Side-chain swaps in a minibinder against a phage gp6-like connector protein

The target was the phage gp6-like head-tail connector protein from an Alphaproteobacteria bacterium.

Target sequence: MAFGDLTTLADVKGWLQTGQAAFPATDDALLARLIAAASQYIQTWLNRRIASADYLEIRDGTGGHRLQFACFPVTAVLSLTIDGQAVPAAAAFNAAGYRFASTQLSVRGYRFNRGAQNVVIAYTAGYPTTPPEVVQACIELVSLRYRERTRIGEVSRSLGGAETVAYAQKDMSDAIKTLLQQYRLVAPIAAIQQAPAVSTTDLMIISGVL

Starting minibinder: MDFAKVVVEYDGGGSEEERREALAFVRELVKQPSEEEITELVRRKYEVLYEKPYDYIIRSRKTGNILYIEMPLSN

Predicted complex (target, then binder):
Amino acid sequence: MAFGDLTTLADVKGWLQTGQAAFPATDDALLARLIAAASQYIQTWLNRRIASADYLEIRDGTGGHRLQFACFPVTAVLSLTIDGQAVPAAAAFNAAGYRFASTQLSVRGYRFNRGAQNVVIAYTAGYPTTPPEVVQACIELVSLRYRERTRIGEVSRSLGGAETVAYAQKDMSDAIKTLLQQYRLVAPIAAIQQAPAVSTTDLMIISGVL
Amino acid sequence: MDFAKVVVEYDGGGSEEERREALAFVRELVKQPSEEEITELVRRKYEVLYEKPYDYIIRSRKTGNILYIEMPLSN
């Protein structure tokens, strides 16, 4: 399994297998290449990496007490700095400091002061284990492309073996895209419509304060 | 040059110490004035397996573990 792959050779072989016999090793190199290509294609379509990673965000302060993370789901906040001042994790429910949920950071007794690049957040986000829906989508995309690649090769041999038939990569089906939609990193306007929490700036615009 | 969101991803998850060290290193990278100086620091600290501006696949010389660092510009 290469770095960045969403599934394994074993998983794909298990899906392609139609009997009790183990799927042969003849096409292992082709399948590995298709896994890498499909994994990259899916993550480009999602506009994010799936695997858990560490992030360093450098943001302009909004003037409010809440901030949306650029990535999700957040599983740990490693540090928060506002105007060079370290903000501690809140030690208790009503204590000063920061708290977080999977998509939102909040502070009590502090404020995300307006400024340029004055908020620095270090955090961990993503999935330690690739979600089963993402694994399955990758397996199905690889299998689709593998079967179409084999069919194209068979047609080419029937037509005298010319290498003029271009390898066509099939797109994900609408069913697969629907399955993956929840993992997609969406534009801020769409995130605002889907999330009930609004930024202080958005609240001010809605209320007509600005 | 401003960076929006710097990503550090580890092949196989990374130890607490490796993650802390890499994050501290990235905090230094974002202070550099140019991509050339960033790349030079990356080459000095890690074995580079793949590089392009702001996008590195690297190996730790201490552990042999592979990391991915992506530094997309905010604008």

Nothing here was measured, as every structure and outcome came from a computational prediction.

1. Glutamine in place of Asp11, in a binder loop, was favored by the calculation over the starting design. Both side chains lay against target Phe3. Elsewhere, binder Ile66 joined the packing around that ring, while binder Glu9 stopped packing against target Arg49 but kept its salt bridge to it. A neutral amide may have been a better neighbor for an aromatic ring than a charged carboxylate. This variant became the reference, the design on which further swaps were made and against which they were judged.

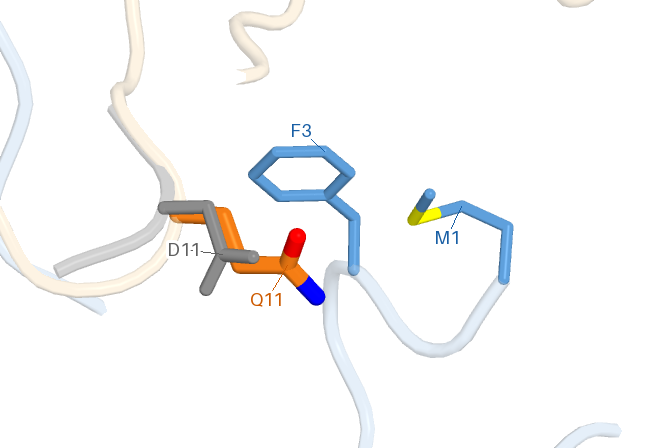
Glutamine (orange) in place of Asp11 (gray), with target Met1 and Phe3 in blue and the old binder laid onto the new pose. Throughout, dashed lines are the polar contacts of just the one model drawn; only those that persist from model to model count as bonds in the text.

2. Glutamine in place of binder Met1, together with lysine in place of Glu9, was strongly disfavored. The model could no longer place the binder reliably. Binder Met1 had made no consistent contact, whereas Glu9, on the first strand, had touched target Phe3 and Ala53 and paired with target Arg49. Putting a positive charge beside that arginine was the likelier cause, but the swaps were not tested separately. Neither was kept.

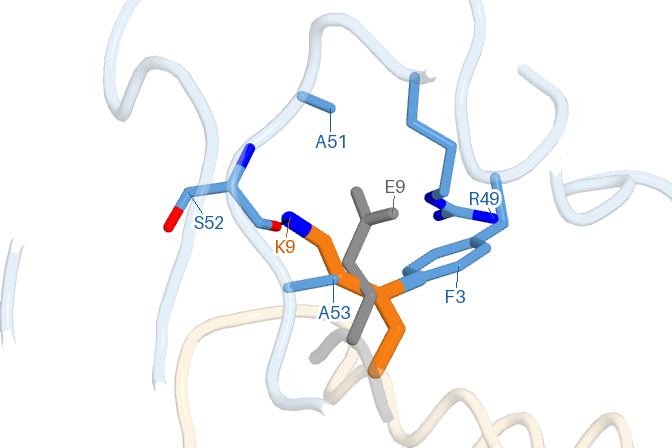
Lysine in place of Glu9, shown with target Phe3, Arg49, Ala51, Ser52 and Ala53.

3. The calculation heavily disfavored aspartate in place of Ile57, on the binder's third strand. The isoleucine had rested against target Phe3, and with aspartate there was no trustworthy arrangement of the complex. Shielding a carboxylate from water is costly, so this short, charged side chain probably disrupted the nonpolar surface around the ring.

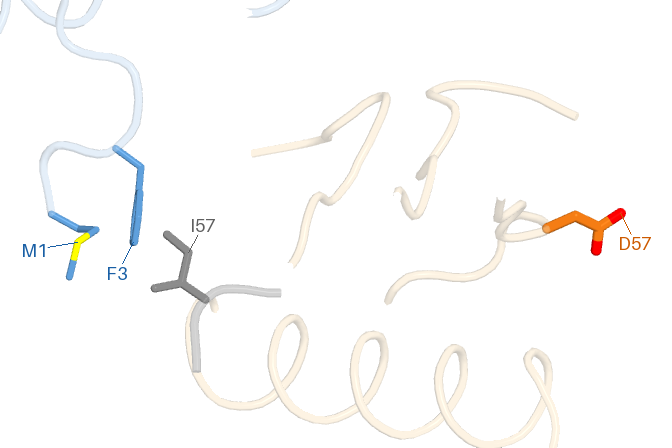
Aspartate in place of Ile57 near target Met1 and Phe3, with the variant laid onto the earlier design's pose.

4. Histidine in place of Arg19, on the binder's first helix, was also strongly disfavored. Arginine had formed a salt bridge with target Asp54 and a hydrogen bond to target Thr124, and without it the docking became uncertain. Histidine is shorter and mostly uncharged at neutral pH, so it presumably lacked both the reach and the charge that this site called for.

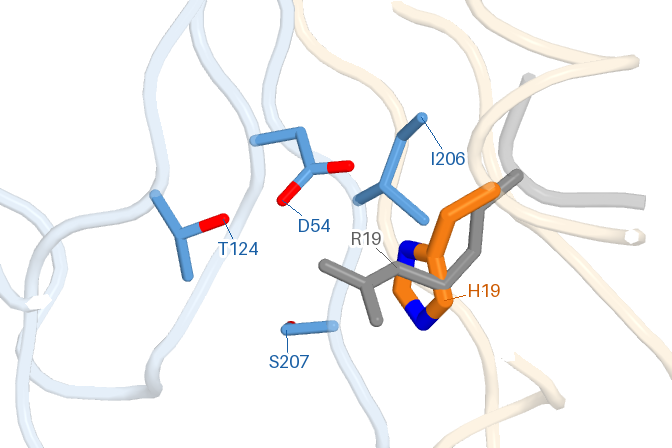
Histidine in place of Arg19, with target Asp54 and Thr124 among the residues drawn.

5. Arginine in place of Lys5, on the binder's first strand, was disfavored. Lysine had fitted against target Tyr55, Glu57 and Cys71, while arginine kept Tyr55 and Glu57 but lost Cys71. The binder shifted, its Asp2 gaining a hydrogen bond to target Gln117 and its Ile66 leaving target Phe3. Since the charge was unchanged, the broader tip of arginine may have fitted this spot less neatly.

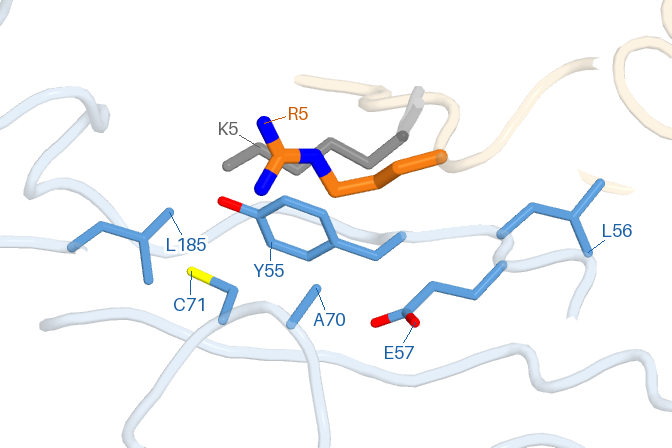
Arginine in place of Lys5, beside target Tyr55, Leu56, Glu57, Ala70 and Cys71.

6. With aspartate in place of Glu9, the variant was disfavored by the calculation. The shorter acid retained the salt bridge to target Arg49 and the contact with target Ala53, and it also packed against the arginine. However, it no longer reached target Phe3, and binder Ile66 lost that ring too. The cost plausibly came from thinner packing around Phe3, which keeping the charge pair did not offset.

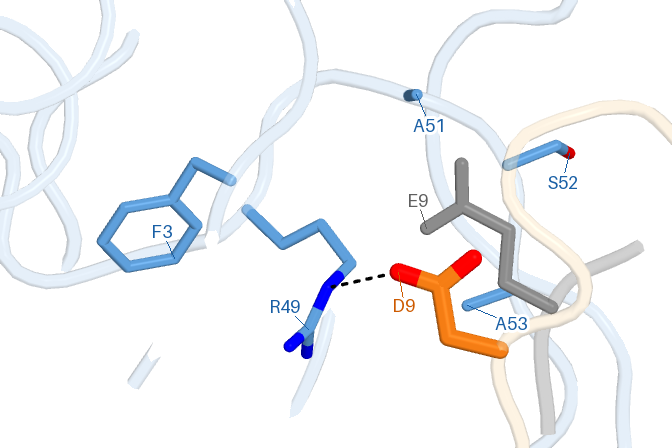
Aspartate in place of Glu9, with target Phe3, Arg49 and Ala51 through Ala53.

7. Tyrosine in place of Gln11 was disfavored by a wide margin. Glutamine had simply leaned on target Phe3. Tyrosine kept that contact, added packing against target Ala2 and formed a hydrogen bond to the backbone of target Met1. These contacts did not explain the result, a reminder that a fuller-looking interface need not be predicted to bind better. Gln11 stayed in the reference.

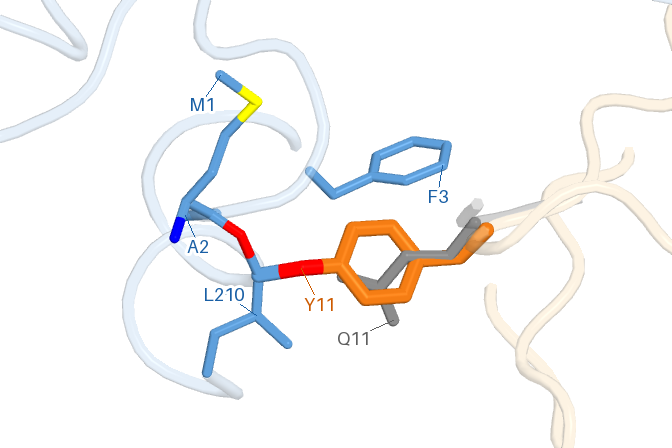
Tyrosine in place of Gln11 near target Met1, Ala2 and Phe3, with the old binder superimposed on the new pose.

8. Arginine in place of Val7, on the binder's first strand, was strongly favored. Valine had made packing contacts with target Arg49 and Tyr55. Arginine preserved them, extended to target Ala53, and formed hydrogen bonds to Tyr55 and the backbone of target Ala51. Binder Val30 also gained contact with target Leu56.

There were apparent costs. The new positive charge sat close to target Arg49, binder Tyr68 stopped packing against that residue, and binder Glu9 lost both its salt bridge and its contact with Ala53. Arginine offers a long stem for packing and a tip rich in hydrogen-bond donors, and together these seemed to outweigh the losses. The variant became the reference, carrying Arg7 and Gln11.

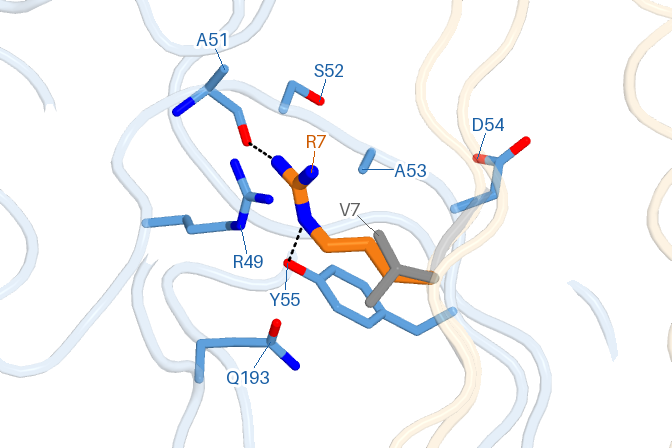
Arginine in place of Val7 among target Arg49, Ala51, Ala53 and Tyr55, with the old binder laid onto the new pose.

9. Arginine in place of Lys5, tried on the updated reference, was neither favored nor disfavored. Here lysine had contacted target Tyr55, Glu57, Cys71 and Gln193, of which arginine retained only Tyr55 and Cys71. The binder moved, and its Ala4 lost a backbone hydrogen bond to target Ile58. The contacts did not reveal why these losses were tolerated this time. Arginine had offered no advantage in either background, and Lys5 remained.

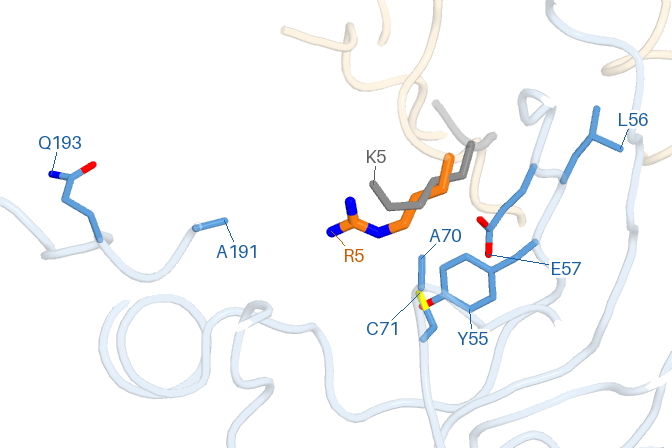
Arginine in place of Lys5, shown with target Tyr55, Glu57, Cys71 and Gln193.

10. The calculation was essentially indifferent to glutamate in place of Asp55, on the binder's third strand. Aspartate had only grazed target Ala197, and glutamate found no lasting partner as the pose shifted. A swap that preserved charge at the fringe of the interface probably had little to gain or lose. The reference was unchanged.

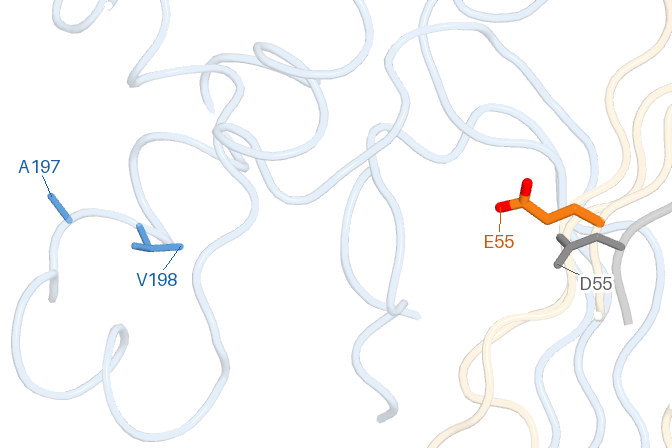
Glutamate in place of Asp55, with target Ala197 and Val198.

11. Phenylalanine in place of Val26, on the binder's first helix, was sharply disfavored. Valine had sat against target Leu56, but the variant yielded no dependable binding geometry. Both side chains are hydrophobic, which pointed to size or shape as the problem: the space between helix and target may have been too small for an aromatic ring.

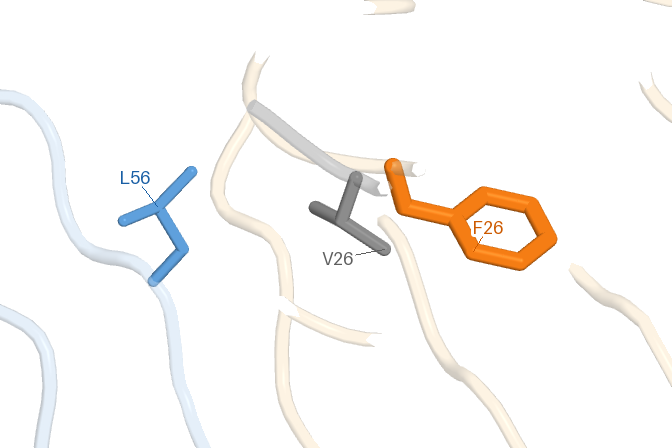
Phenylalanine in place of Val26 beside target Leu56, with the variant superimposed on the earlier design's pose.

12. Isoleucine in place of Val30, combined with arginine in place of Tyr68, was favored. On the binder's first helix, valine had packed against target Leu56 and Ile58, which isoleucine only brushed in the shifted pose. On the fourth strand, tyrosine had contacted target Phe3 and Pro196 and formed a hydrogen bond to target Arg49. Arginine kept only the Phe3 packing and brought another positive charge near Arg49.

These local changes gave no clear reason for the gain, and neither swap could be credited alone. Both were carried into the new reference.

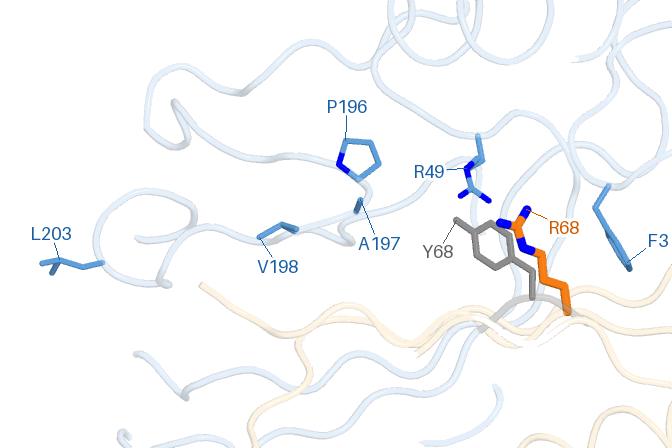
Arginine in place of Tyr68, with target Phe3, Arg49 and Pro196 among the residues shown.

13. Tyrosine in place of Ile30 was disfavored by the calculation. Where isoleucine had lightly touched target Leu56 and Ile58, tyrosine packed against Ile58 and formed a hydrogen bond to target Gln117. The binder shifted, however, losing the backbone hydrogen bond between its Ala4 and target Ile58, as well as the bond from its Gln11 to the backbone of target Met1. Making room for the ring may have pulled other parts of the interface out of alignment. Ile30 was retained.

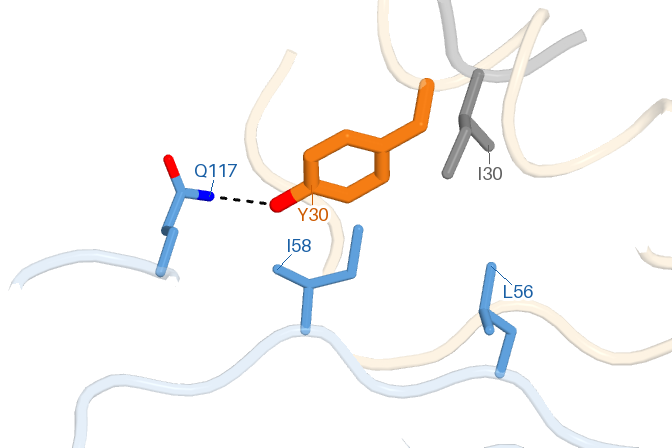
Tyrosine in place of Ile30, next to target Leu56, Ile58 and Gln117.

14. Glycine in place of Ala4, in the loop before the binder's first strand, came out about level with the reference. Both residues made the same main-chain hydrogen bond with target Ile58. That bond does not involve a side chain, which probably explained why the methyl group was dispensable. The swap was not carried forward.

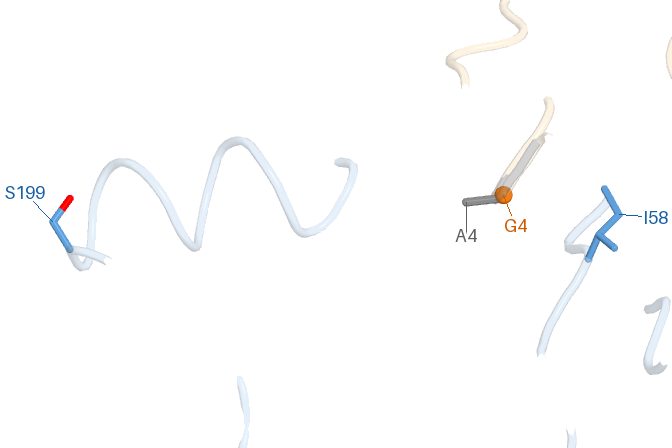
Glycine in place of Ala4, with target Ile58 and Ser199.

15. Tryptophan in place of Lys5 was strongly disfavored. The lysine's contacts with target Tyr55, Glu57 and Cys71 disappeared, and the binder adopted a different pose in which tryptophan merely skimmed target Ile58, Arg59, Gln193 and Ala195. A rigid, uncharged indole apparently could not occupy the site that had held a slender, flexible lysine beside an acidic target residue.

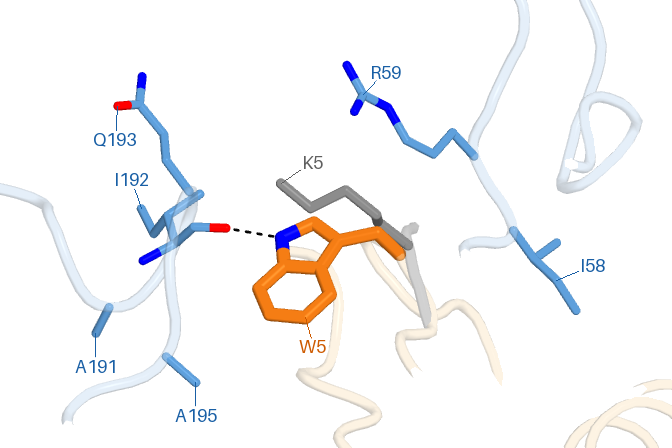
Tryptophan in place of Lys5 with target Ile58, Arg59, Gln193 and Ala195, the old binder being laid onto the new pose.

The best design overall was variant 12, with arginine in place of Val7, glutamine in place of Asp11, isoleucine in place of Val30 and arginine in place of Tyr68. The calculation strongly favored it over the start and modelled its interface with confidence.

Final sequence: MDFAKVRVEYQGGGSEEERREALAFVRELIKQPSEEEITELVRRKYEVLYEKPYDYIIRSRKTGNILRIEMPLSN

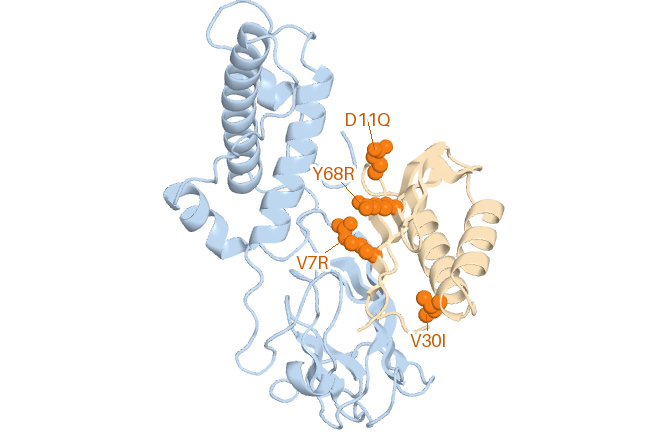
The whole final complex, with the target in pale blue, the binder in pale orange and the side chains that differ from the start as orange spheres.

Against this target, the predictions favored a binder that paired edge to edge with a target strand, through backbone hydrogen bonds from binder Ala4, Val6 and Val8 to target Ile58, Leu56 and Asp54. Along that stretch, arginine at binder position 7 gave the largest predicted gain, packing against target Tyr55 and hydrogen bonding to it and to the Ala51 backbone. Binder position 5 suited lysine, with arginine at best equal. The binder's helix supported the pairing with a long, positive Arg19 facing target Asp54 and a compact, hydrophobic Val26 against target Leu56. At binder position 30, isoleucine was preferred to tyrosine.

The other focus was target Phe3, surrounded by binder Glu9, Gln11, Ile57, Ile66 and Arg68. There the predictions favored a hydrophobic residue at 57, glutamine over aspartate or tyrosine at 11, and glutamate over aspartate at 9. Positive side chains at binder positions 7 and 68 were tolerated near target Arg49, which paired with binder Glu70 in the final model.

The swaps to avoid, as predicted, were aromatic residues at binder positions 5, 11, 26 and 30, an acid at 57, histidine at 19 and possibly a charge reversal at 9.